# Editing a minibinder against a GNAT family N-acetyltransferase

Target N-acetyltransferase: MANAPASIREGTRPGDLGAVAALHGVLYTREYGMDATMEAYVAAGLADLWLAWARDGTHDAGRLWVADLDGEVVGATGLTRGDEAPGWYQLRWVVLDPRARGHGLGRALFEAAMAEARTRDAAGVYLWTIAGLEAAHHLYKSAGFRLTHSEPARKWGVEAVEQRMELAL

Starting 85-residue minibinder: GLPDFDLSDPEAREELGRLARQALAAERRLRSGESDPEADREILQEFREFVRDAIEESSARNGKDYDLDRAVADVLEYYRQKRAI

The target's site combines a helical face (M38, Y41, V42, A44, D48, R55), strands (Q90, R92, W128, H149, E151, K155, E162) and loops (D83, E84, W156). The binder meets it with helix 1, helix 3 and a short tail. Every structure and binding effect described here is computed, not measured.

## Candidate 1

What do R80Y and R83I, both in binder helix 3, do to the starting design?

Result: A large predicted loss, with no reliable placement of the binder. R80 used its backbone to bond to target K155, while R83 formed salt bridges with target E151 and E162. Isoleucine cannot supply that charge, though either edit could be responsible.

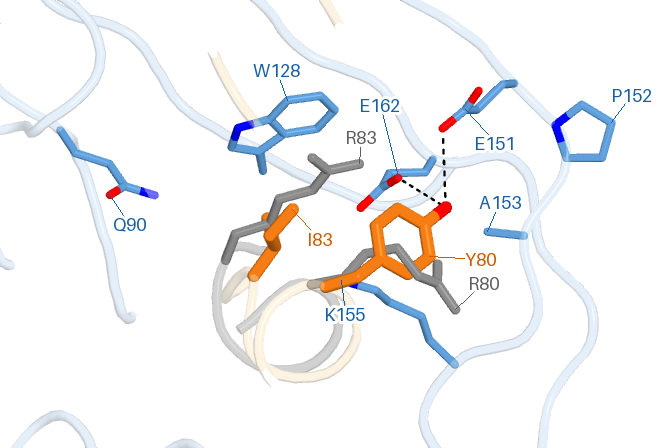
R83I and R80Y near target W128, E151, K155 and E162, with old side chains gray, new ones orange and target residues blue. Each close-up shows one of several predicted models, with close polar atoms joined by dashes; the text counts only contacts that most of the models share.

## Candidate 2

How does A25K in helix 1 fare together with Q81W in helix 3?

Result: The calculation strongly disfavors the pair and leaves the binding position uncertain. Binder A25 lay against target E84, and Q81 against target Y41. Both replacements are bulkier, so crowding is possible.

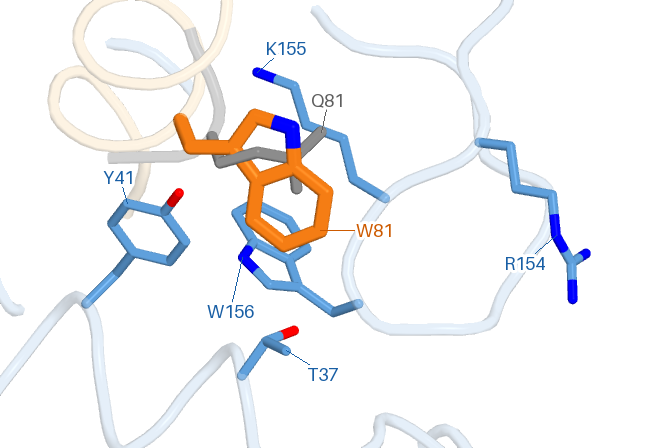
Q81W beside target Y41, R154, K155 and W156.

## Candidate 3

What happens with R28Q alone, in helix 1?

Result: The modelled interface deteriorates. Glutamine still touches target W128 and H149 and avoids the like charge of target R164, but gives up the salt bridge with target E84. That pairing may outweigh the repulsion.

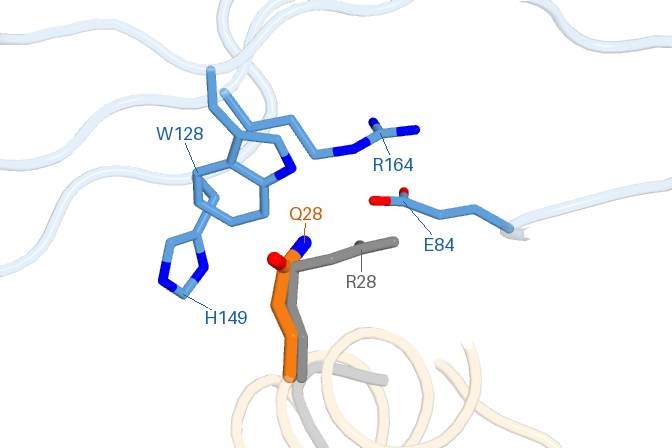
R28Q among target E84, W128, H149 and R164.

## Candidate 4

What about R28K combined with K82P in helix 3?

Result: Predicted binding falls sharply, and no dependable complex emerges. Lysine keeps the charge at binder position 28. Proline removes K82's salt bridge with target D48 and may distort the helix, but the edits' effects cannot be separated.

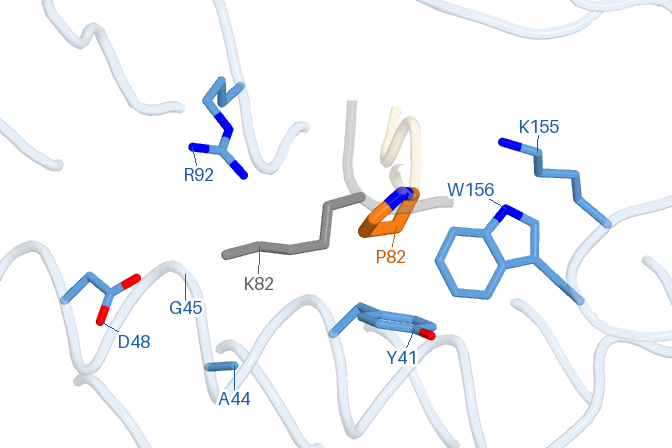
K82P near target Y41, A44 and D48.

## Candidate 5

How do the methionines of E15M, in helix 1, and Q81M fare?

Result: A predicted gain, and both edits enter the current lead. Binder position 15 has no persistent target contact either way. M81 gives up glutamine's side-chain hydrogen bonds, keeps the backbone bond to target W156 and nestles against target Y41, K155 and W156. A flexible nonpolar chain plausibly suits those aromatic rings, although E15M may contribute.

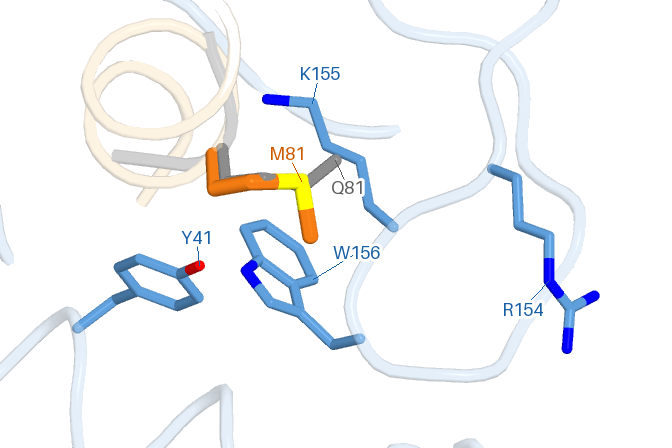
Q81M beside target Y41, K155 and W156.

## Candidate 6

What does K82Q do to the current lead?

Result: The modelled interface improves, so Q82 is carried forward. The salt bridge with target D48 disappears, along with contacts to target A44 and R92. Glutamine stays against target Y41 and hydrogen-bonds to its backbone, suggesting that a neutral polar group fits here better than a charge.

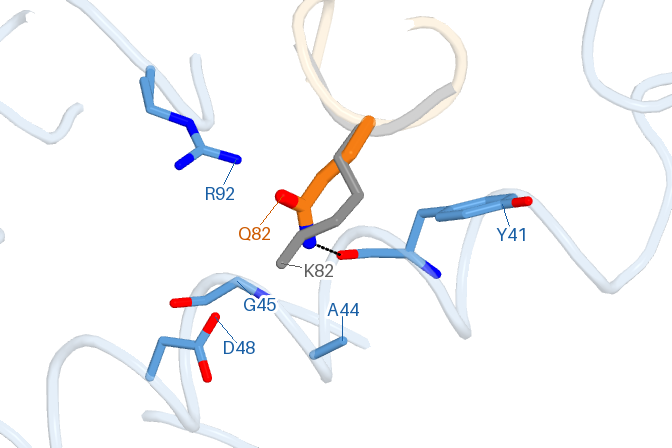
K82Q near target Y41, A44, D48 and R92.

## Candidate 7

What follows from pairing E14A in helix 1 with R83W?

Result: The pair is heavily disfavored by the calculation. Binder A14 only grazes target R55, where glutamate formed a salt bridge. W83 retains contact with target Q90 and W128 but loses the bridges to target E151 and E162. Either loss of charge could matter.

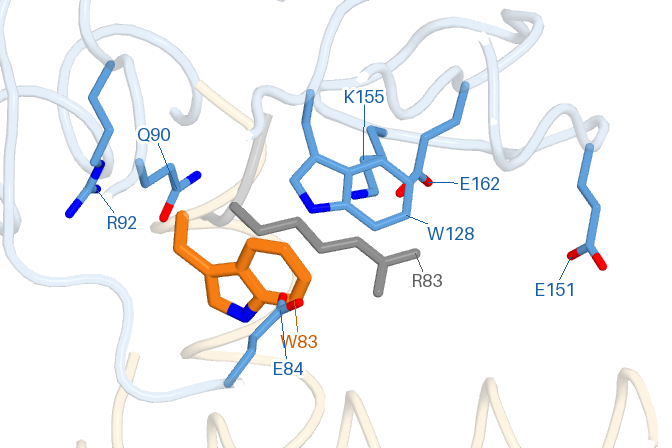
R83W among target Q90, W128, E151 and E162.

## Candidate 8

Does S32E, in helix 1, change anything?

Result: Predicted binding is essentially unchanged, and the current lead keeps S32. Serine had no lasting target contact, whereas glutamate hydrogen-bonds to target H149. An extra bond need not help, perhaps because water satisfies these groups equally well.

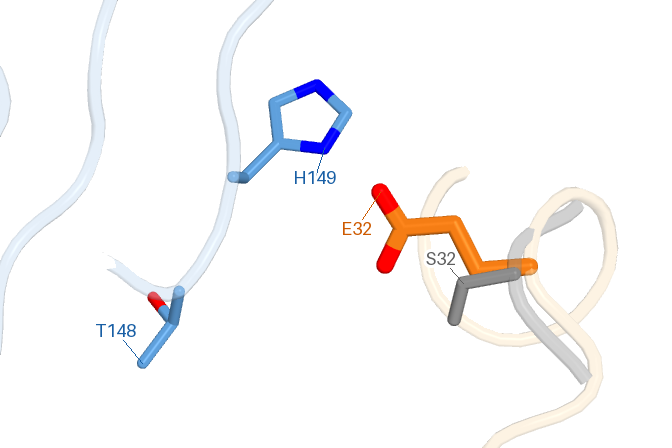
S32E beside target T148 and H149.

## Candidate 9

How does R28E fare alongside A84V in the binder's tail?

Result: The modelled interface deteriorates badly. Binder E28 bonds to target H149 but loses the bridge to target E84 and sits near the like charge of target E151, whose bridge with binder R31 also disappears. V84 reaches more of the target, adding I130, K155 and E162. Charge reversal is a plausible cause, but valine could also be too bulky.

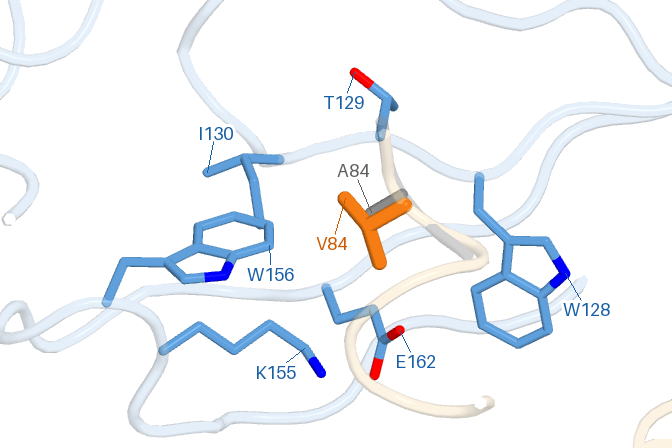
A84V among target W128, T129, I130 and W156.

## Candidate 10

What do Q22H and R29Y, both in helix 1, bring?

Result: A steep predicted loss. Binder Q22 rested against target D83, while histidine only brushes D83 and E84. Y29 loses arginine's hydrogen bond to the backbone of target E84, and binder Q82 leaves target Y41. The rings may fit this acidic loop less well than flexible polar chains.

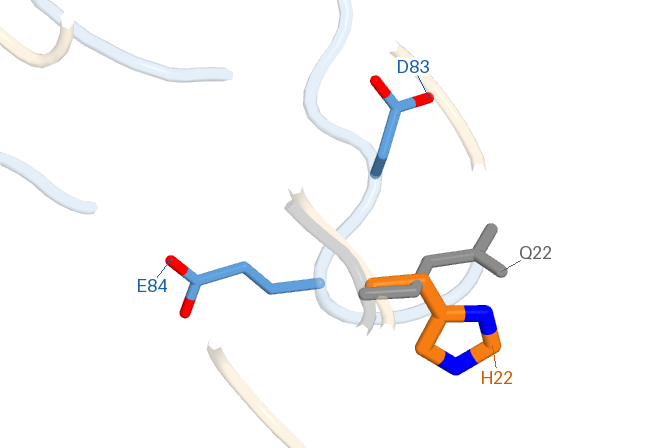
Q22H beside target D83 and E84.

## Candidate 11

What does R83Q do by itself?

Result: The calculation disfavors it. Glutamine stays against target W128 but loses the backbone bond to target Q90 and the salt bridges to target E151 and E162. Binder R13 gains a bridge to target D48, apparently not enough to compensate. This single edit suggests that position 83 needs arginine's charge and reach.

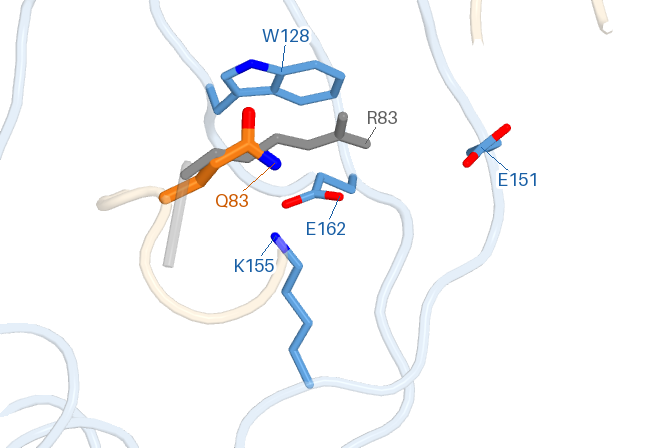
R83Q near target W128, E151, K155 and E162.

## Candidate 12

What if Q22H comes with I85L, at the binder's tip?

Result: The modelled interface worsens. Leucine preserves isoleucine's contacts with target M38, Y41, V42 and W156 and its backbone bond to target R92. Binder H22 again only skims the acidic loop, and Q82 loses its bond to target Y41. Neither edit can be blamed alone.

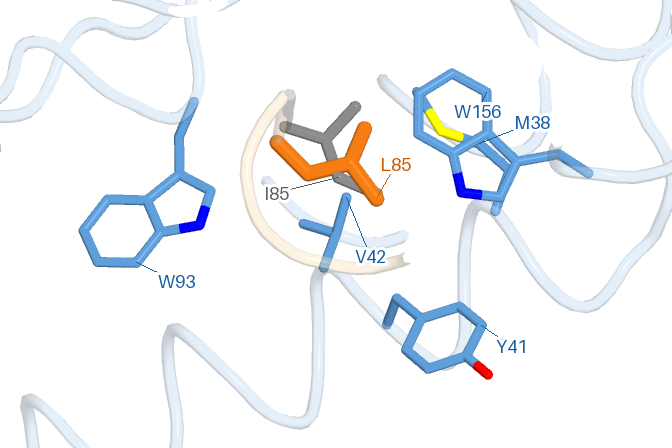
I85L among target M38, Y41, V42 and W156.

## Candidate 13

How does R83N fare on its own?

Result: The predicted loss is large. Asparagine keeps only the contact with target W128, and binder I85 shifts from target V42 toward target Y28, V94 and I130. Neutral like glutamine but shorter, asparagine may anchor the tail even less well.

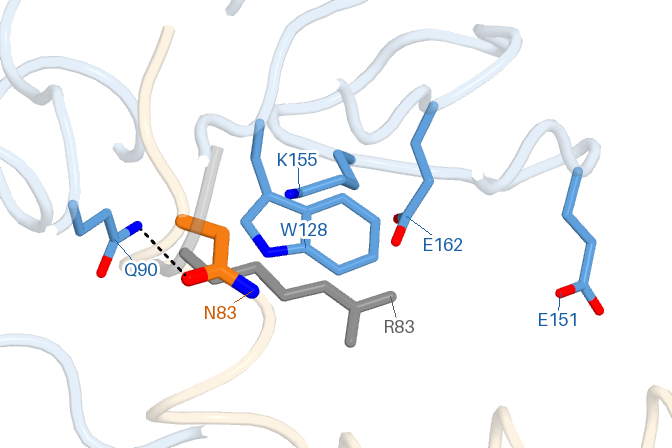
R83N near target Q90, W128, E151 and E162.

## Candidate 14

What comes of L19P in helix 1 with Y78F in helix 3?

Result: The pair is favored by the calculation, and both edits join the current lead. Binder position 19 has no stable target contact before or after, and F78 lies against target Y41 as tyrosine did. Elsewhere, binder P10 now meets target L51, and R13 meets target A44 and D48. Proline may reshape helix 1 to allow this, but neither edit is tested alone.

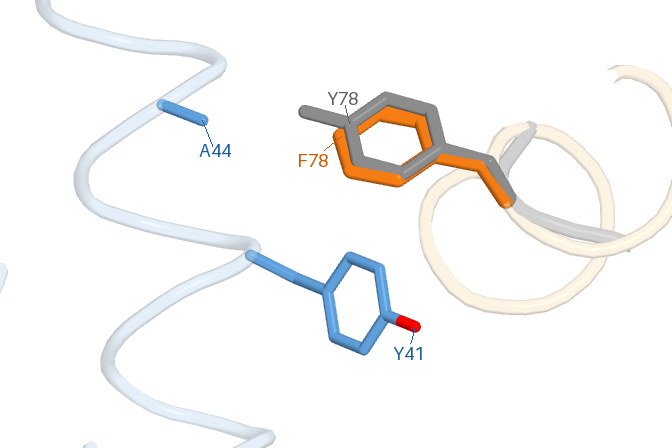
Y78F beside target Y41 and A44.

## Candidate 15

How does R83W fare when its partner is R29K?

Result: The calculation strongly disfavors this combination. Binder position 29 makes only glancing contact with target E84 either way. W83 keeps target W128 but loses Q90, E151 and E162, making it the likelier cause, in line with the other replacements of R83.

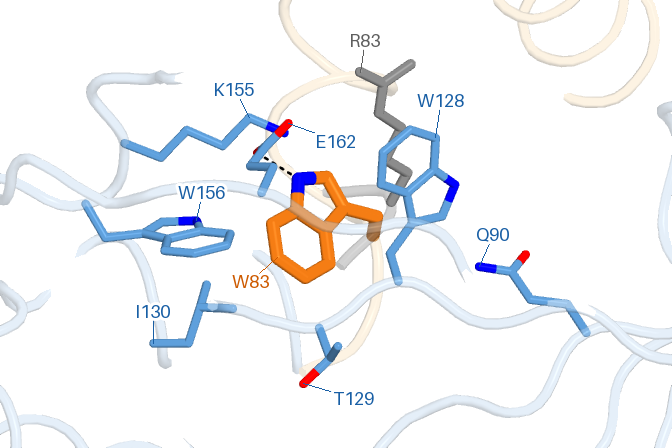
R83W among target Q90, W128, E151 and E162.

## What this target wants

The best design is candidate 14, which carries E15M, L19P, Y78F, Q81M and K82Q. It shows a large predicted gain over the start, with a confidently modelled interface.

Its sequence: GLPDFDLSDPEAREMLGRPARQALAAERRLRSGESDPEADREILQEFREFVRDAIEESSARNGKDYDLDRAVADVLEFYRMQRAI

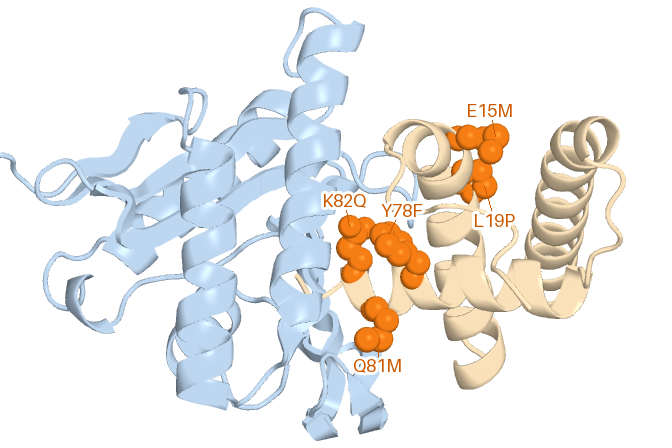
The whole final complex, with the target pale blue, the binder pale orange and side chains that differ from the start as orange spheres.

The predictions favor arginine at binder position 83, reaching target E151 and E162, and at 28, pairing with target E84. Every candidate replacing either fares worse, including those with single edits. Binder R13, R18, R21 and R31 also pair with target acids, though they are never varied.

Around target Y41 and W156, the predictions favor nonpolar F78, M81 and I85 on the binder, with neutral Q82 bonding to the backbone of target Y41. Of these, only Q82 is tested alone. Small binder A25 and A84 remain against target E84 and W128, respectively.

Avoid neutralizing binder R28 or R83, and do not assume that an added hydrogen bond brings a predicted gain. Extra bulk at binder positions 25 and 84, tryptophan at 81, proline at 82 and rings at 22 or 29 also warrant caution, although each appears only in paired edits.